Designing a minibinder for a helix-turn-helix protein

The target is a helix-turn-helix protein from Chitinophagaceae.

Target sequence, possibly a single domain: MARKAKQKVVIQTISDKEIDAIHLAIGKMLKERREALNATIDDFAYQVNISRSGLIRIEKGQDLTLRSLLKVVRGLGTTPEELFSAIPHKSSK

Starting binder: SVFRGYLEWFKAEGQREFPAFKRELAEAERYPGAVHTAREIARMRREARDFERWPAVMDRLIAEFDQ

The two are predicted to dock like this:
Amino acid sequence: MARKAKQKVVIQTISDKEIDAIHLAIGKMLKERREALNATIDDFAYQVNISRSGLIRIEKGQDLTLRSLLKVVRGLGTTPEELFSAIPHKSSK
Amino acid sequence: SVFRGYLEWFKAEGQREFPAFKRELAEAERYPGAVHTAREIARMRREARDFERWPAVMDRLIAEFDQ
């Protein structure tokens, strides 16, 4: 029965619903930036080496992984730091 | 804040992805040409460097966001 610590409660303060909302915001921003480059889904997915269906899901706020994020930001000509700094961080807009 | 919590969560997710990816890269390097071309392996090496830098990138973002 150790009080082995507080069980690192801090590791879980964000809910799945909150994660989903942020992923929706990221996906929207990625889509808008892709469209600003006049790139179609097909051309952009090929350029960044992600499947067409994978890119569609990412833009809908689904299935984002670090590996896929890094590929997309490279295709957009930006960095993860700039992208995350640009995301609205209020609960909802 | 919720976004700071997200950054911490996503940092942890990337760290969880990395061991499996490193294993994939090590296998590709051990058997070059079997499944991955040399060009694909070079891309995977670049991605591995991105994974290695990721915790520091996220720590900086979290520190700036928390102010």

All structures and binding effects described here are computed predictions, not experimental measurements.

1. Problem: Binder V2, in helix 1, rests against target E18, and binder F65, in helix 2, against target H89. What does V2A+F65L do? Solution: Predicted affinity is higher, and this design becomes the baseline. A2 keeps its contact while L65 only grazes H89, so the contacts do not explain the gain.

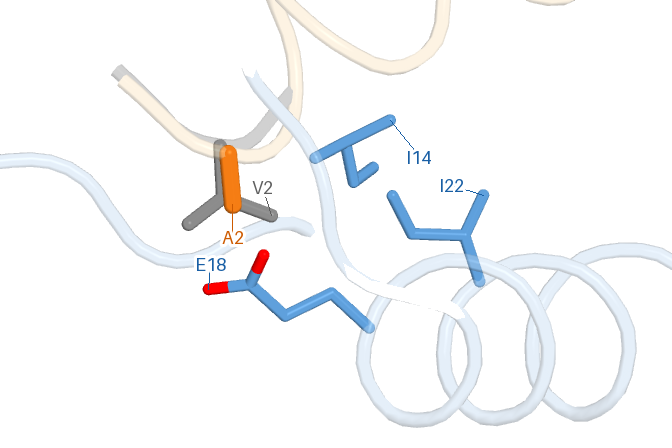
V2A near target I14, E18 and I22, with the old side chain gray, the new orange and target residues blue. These views use one predicted model apiece and draw its polar contacts as dashes; the text counts only contacts that most of the models share.

2. Problem: Binder Y6, in helix 1, lies against target I19, I22, I26 and F84 and hydrogen-bonds to H23. Binder W54, in helix 2, covers target L66, P80 and F84. How does Y6W+W54F fare? Solution: Predicted affinity rises, and both mutations join the baseline. W6 keeps the hydrogen bond and trades target I19 for I14, while F54 retains its partners. Tryptophan's broad ring and NH group may suit this hydrophobic patch with its histidine, though either mutation could be responsible.

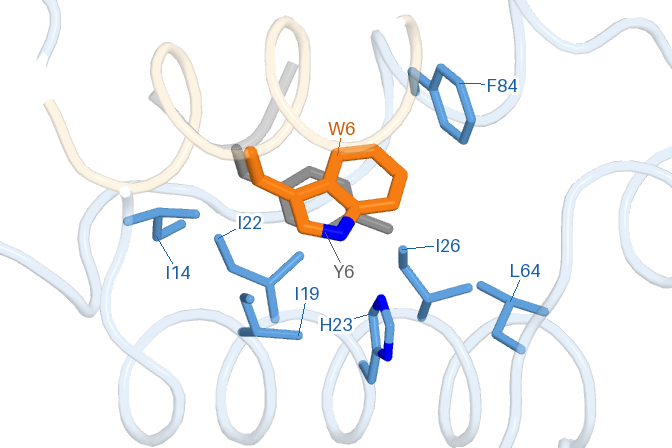
Y6W among target I14, I22, H23, I26 and F84.

3. Problem: In binder helix 2, M44 brushes target R67, while E47 forms a salt bridge with it and touches target K71. What follows from M44P+E47A? Solution: Predicted affinity is far lower. The bridge disappears, and P44 makes no lasting contact. Both the lost charge and proline's tendency to disrupt helices may contribute.

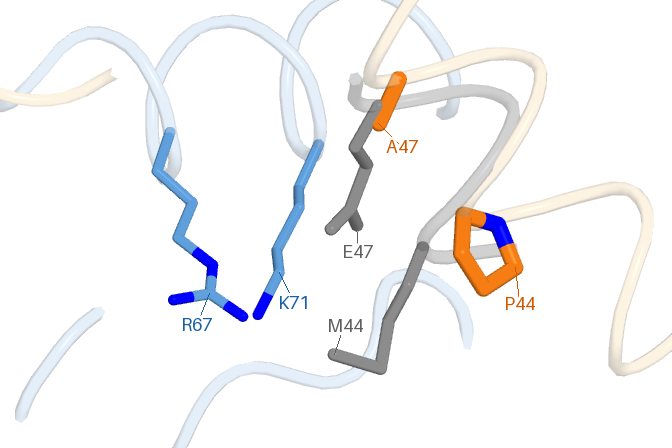
M44P+E47A beside target R67 and K71.

4. Problem: In binder helix 1, F3 meets target F84, I87 and H89, R4 has no regular partner, and F21 leans on target R67. Binder E47 pairs with that arginine. What about F3R+R4K+F21W+E47H? Solution: Predicted affinity falls sharply. R3 exchanges its hydrophobic contacts for hydrogen bonds to the target backbone at F84 and S85, and H47 forms no salt bridge. Either loss could matter.

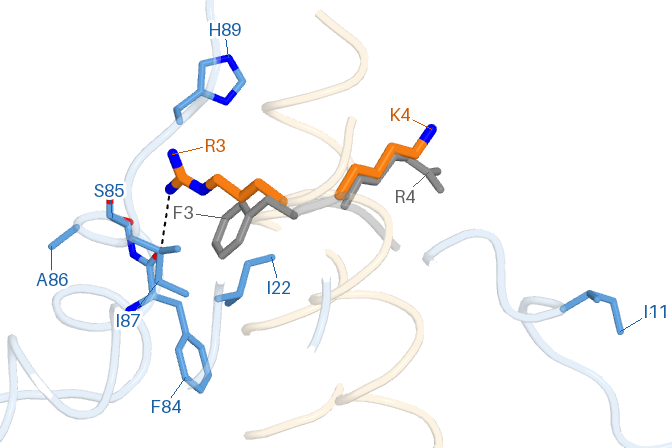
F3R+R4K near target F84, S85, I87 and H89.

5. Problem: Binder F3 meets target F84, I87 and H89. Further along helix 1, G5 grazes target I14 and E8 is unengaged. In helix 2, D50 touches target L70 and pairs with R74. What does F3Y+G5D+E8R+D50N do? Solution: The variant has lower predicted affinity. D5 settles against I14, but Y3 leaves I87 and neutral N50 loses the salt bridge, both plausible costs.

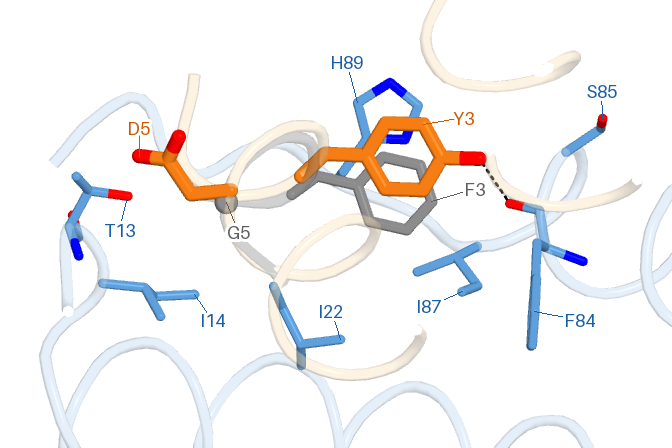
F3Y+G5D near target I14, F84, I87 and H89.

6. Problem: Binder A2 touches target E18, and binder F3 the patch around target I87. In helix 2, R46 sits near the like-charged target R74, and L61 on target E81 and F84. How does A2L+F3W+R46D+L61F compare? Solution: Predicted affinity is much lower. L2 and W3 reach target I22, and D46 removes the likely repulsion, although W3 leaves F84. These contacts do not readily explain so large a drop.

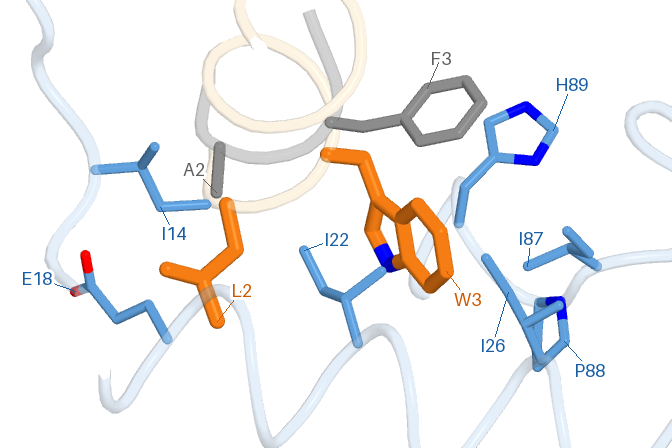
A2L+F3W near target E18, I22, I87 and H89.

7. Problem: Binder W9, in helix 1, covers target I14, I19 and H23, while binder R46 neighbors target R74. What is the effect of W9Y+R46Q? Solution: Predicted affinity is about the same, so the baseline stays. Y9 loses H23, and uncharged Q46 rests on R74. The effects may be small, or may cancel.

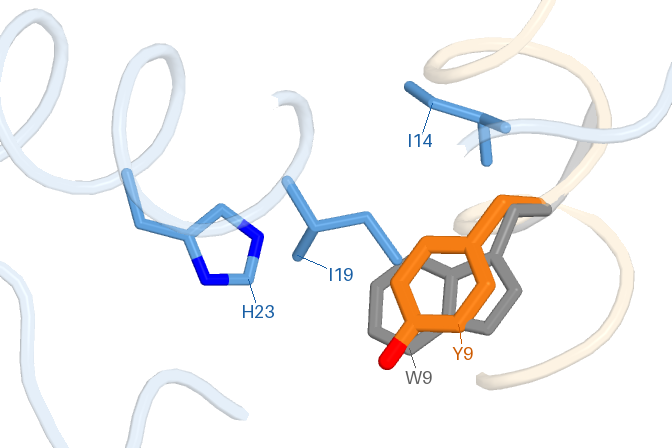
W9Y beside target I14, I19 and H23.

8. Problem: Binder E24, in helix 1, forms a salt bridge with target R67, as does binder R60, in helix 2, with target E81. What happens with E24N+R60I? Solution: The pair lowers predicted affinity. Neither new residue keeps hold of the target, suggesting that at least one bridge is useful here.

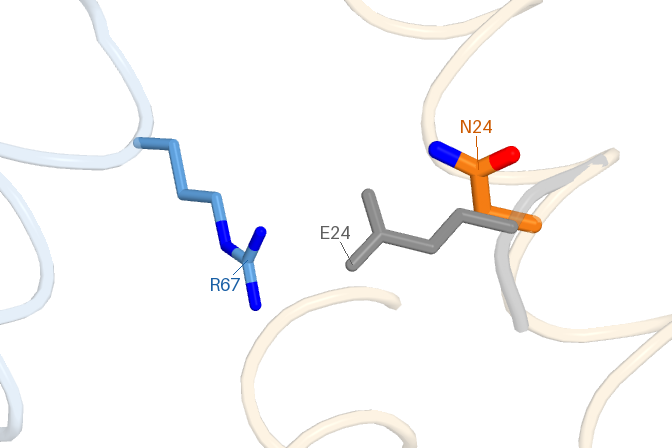
E24N beside target R67.

9. Problem: Binder A2 contacts target E18, while binder E8 has no steady partner. What does A2V+E8V do? Solution: Predicted affinity is essentially unchanged, and neither mutation is kept. V2 still meets E18 and V8 stays clear, so both positions seem to tolerate valine.

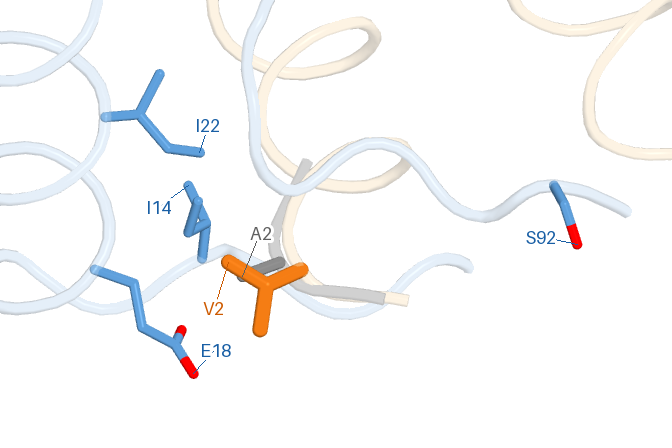
A2V near target I14, E18 and I22.

10. Problem: In binder helix 2, F54 sits on target L66, P80 and F84, and M58 also meets target F84. How does F54Y+M58I fare? Solution: Predicted affinity is lower. Y54 loses P80, and I58 loses F84. A hydroxyl may fit this nonpolar surface poorly, and branched isoleucine may lack methionine's reach.

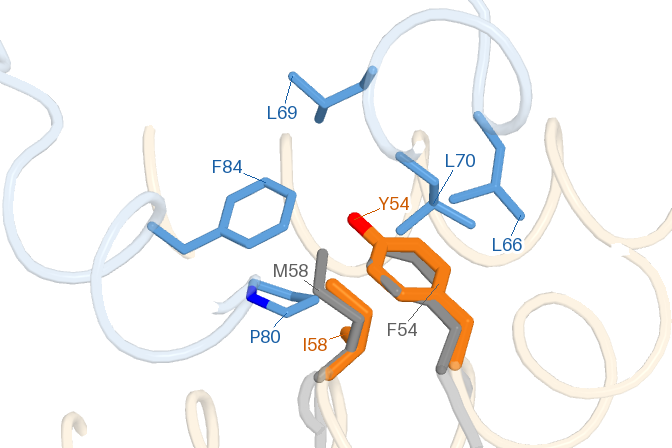
F54Y+M58I among target L66, L69, L70, P80 and F84.

11. Problem: In binder helix 1, W9 covers target I14, I19 and H23, and G14 skims target L66. Binder E47 and M58 engage target R67 and F84, respectively. What about W9Y+G14A+E47D+M58F? Solution: A large drop in predicted affinity follows. A14 and F58 both contact the target, but Y9 disengages and the shorter D47 pairs with target R74 instead. Binder E17 also loses its hydrogen bond to L66. Since W9Y is tolerated in step 7, the other mutations or their combination are likelier causes.

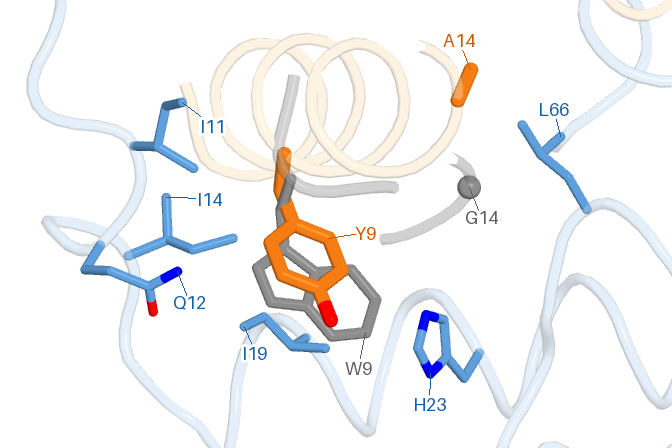
W9Y+G14A near target I14, I19, H23 and L66.

12. Problem: Binder E17, in helix 1, hydrogen-bonds to the backbone of target L66 and R67, and binder R43, in helix 2, touches target N49. Binder W9 covers the patch around target I19, and binder E47 pairs with R67. What does W9R+E17M+R43T+E47Y do? Solution: Predicted affinity is far lower. The binder cannot be placed reliably, so its new contacts are unknown. Removing an aromatic contact and two interface carboxylates together may be too disruptive.

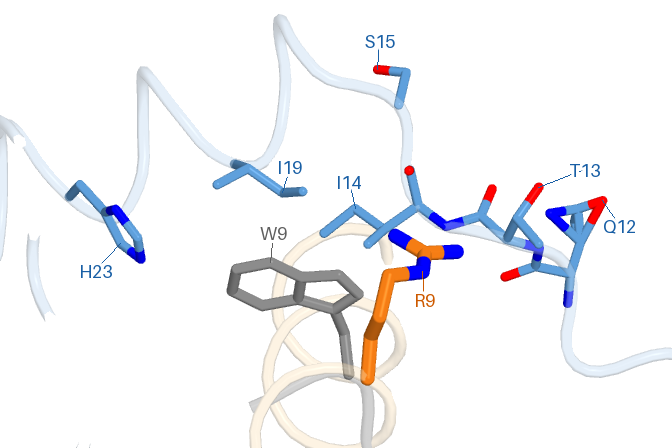
W9R, overlaid on the baseline's pose, near target I14, I19 and H23.

13. Problem: Binder F10, in helix 1, nestles among target L64, T65, L66 and L69. Binder R43 and M58 touch target N49 and F84, respectively, and binder E8 is free. What follows from E8D+F10Q+R43K+M58L? Solution: Predicted affinity falls steeply, and no trustworthy bound arrangement emerges. Polar glutamine in a leucine-rich pocket is a reasonable suspect, but it is not tested alone.

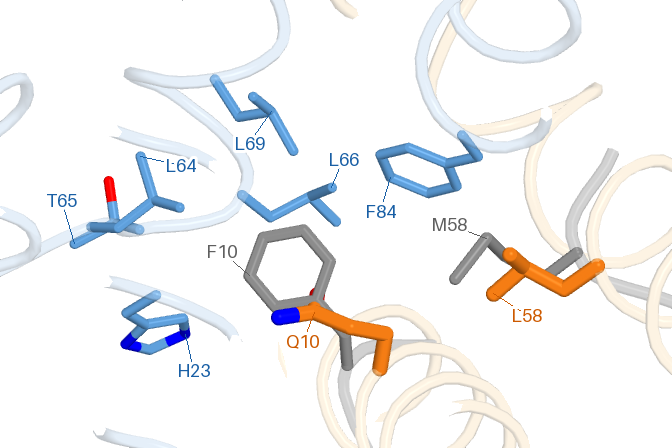
F10Q+M58L near target L64, T65, L66, L69 and F84.

14. Problem: Binder A2 touches target E18, and binder E47 engages target R67 and K71. How does A2L+E47F compare? Solution: This variant's predicted affinity is much lower. L2 keeps E18 and F47 keeps K71, but the salt bridge goes and binder F3 slips off target F84. Losing glutamate may be costly, although A2L also features in the drop at step 6.

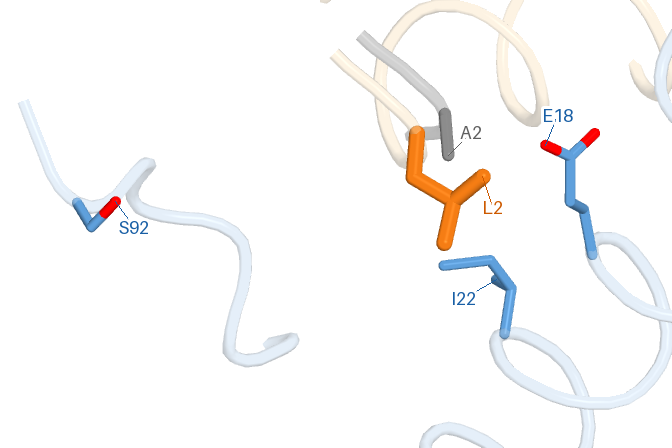
A2L near target E18, I22 and S92.

15. Problem: Binder L7, in helix 1, grazes target F84. Binder F21 and E47 engage target R67, and binder R46 neighbors target R74. What does L7F+F21L+R46K+E47Q do? Solution: Predicted affinity ends up far lower. F7 sits more fully on F84, but L21 and Q47 only brush R67, and K46 still faces a like charge. A looser hold on R67 may contribute.

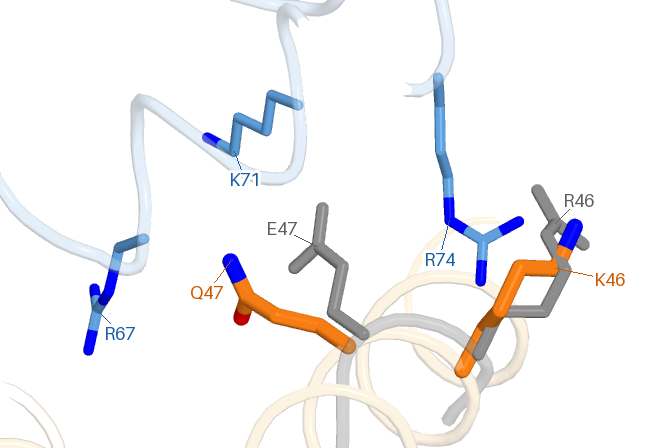
R46K+E47Q beside target R67, K71 and R74.

16. Problem: Binder E8 makes no lasting contact, while binder E17 hydrogen-bonds to the backbone of target L66 and R67. What happens with E8D+E17M? Solution: Predicted affinity is far lower. D8 remains free, while M17 loses the hydrogen bonds and merely skims target T65. E17M is the likelier cause, since methionine cannot match a carboxylate as a partner for backbone NH groups.

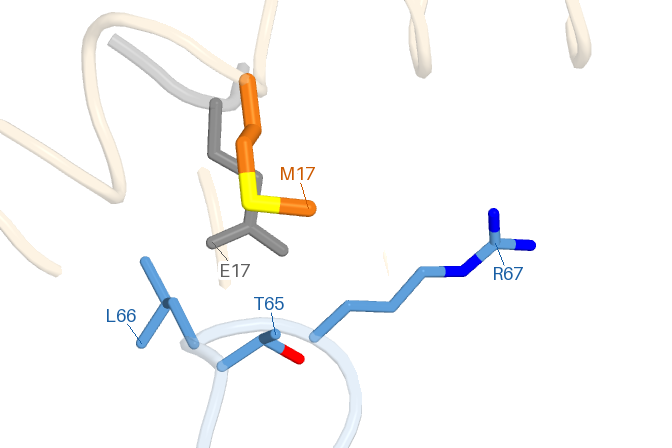
E17M beside target T65, L66 and R67.

17. Problem: Binder G5 grazes target I14, and binder F21 leans on target R67. Binder A28, in helix 1, and P55, in helix 2, lack steady partners. How does G5D+F21H+A28G+P55F fare? Solution: Predicted affinity is higher, and all four mutations are kept. D5 rests on I14 and F55 on target L66, while binder E17 gains a hydrogen bond to target T65. Replacing proline may steady the helix and add hydrophobic contact, but no mutation is isolated. H21 only brushes R67 and binder E47 loses its salt bridge, so that bridge appears dispensable here.

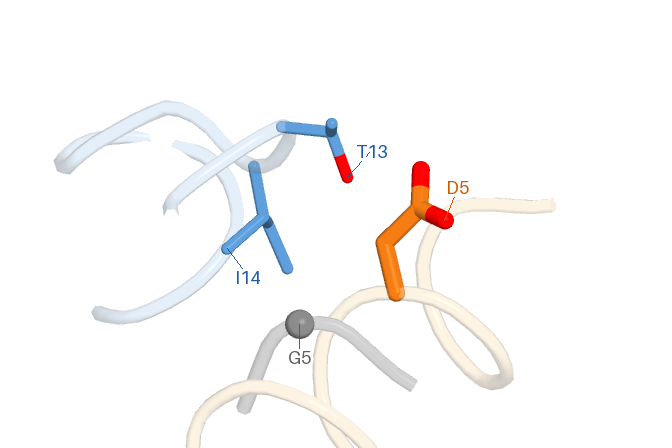
G5D beside target T13 and I14.

The best design combines steps 1, 2 and 17, with far higher predicted affinity than the start and a confidently modelled interface.

Final binder: SAFRDWLEWFKAEGQREFPAHKRELAEGERYPGAVHTAREIARMRREARDFERFFAVMDRLIAELDQ

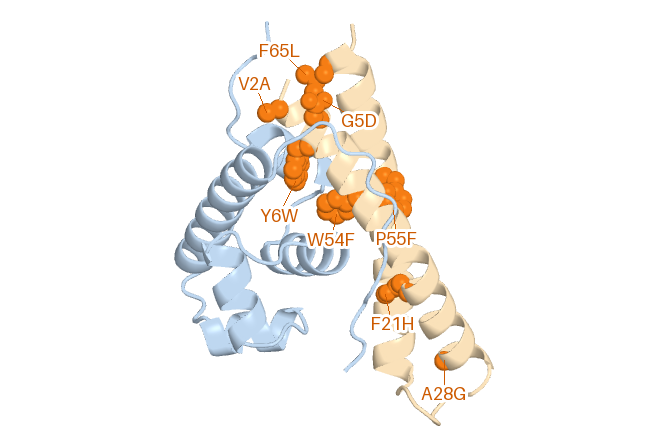
The final complex, with the target pale blue, the binder pale orange and side chains that differ from the start as orange spheres.

The predictions favor aromatic side chains over this target's hydrophobic face. Binder W6 and W9 cover the region around target I14 and H23, binder F3 meets target I87 and H89, and binder F10, F51, F54 and F55 surround target L66. Nonpolar binder L7, V57, M58 and L61 gather on target F84.

Around this core they favor acidic residues: binder E17 for the target backbone at L66 and R67, binder E24 for target R67, and binder D50 for target R74. Binder E47 is also worth keeping. Every variant replacing it has far lower predicted affinity, though each carries other mutations and its salt bridge is absent from the best design.

Binder positions 2 and 8 allow some variation. The predictions discourage removing the interface glutamates, adding proline within helix 2, or making binder F3, F10 or F54 more polar, although each of these cautions is inferred from mutations made in combination.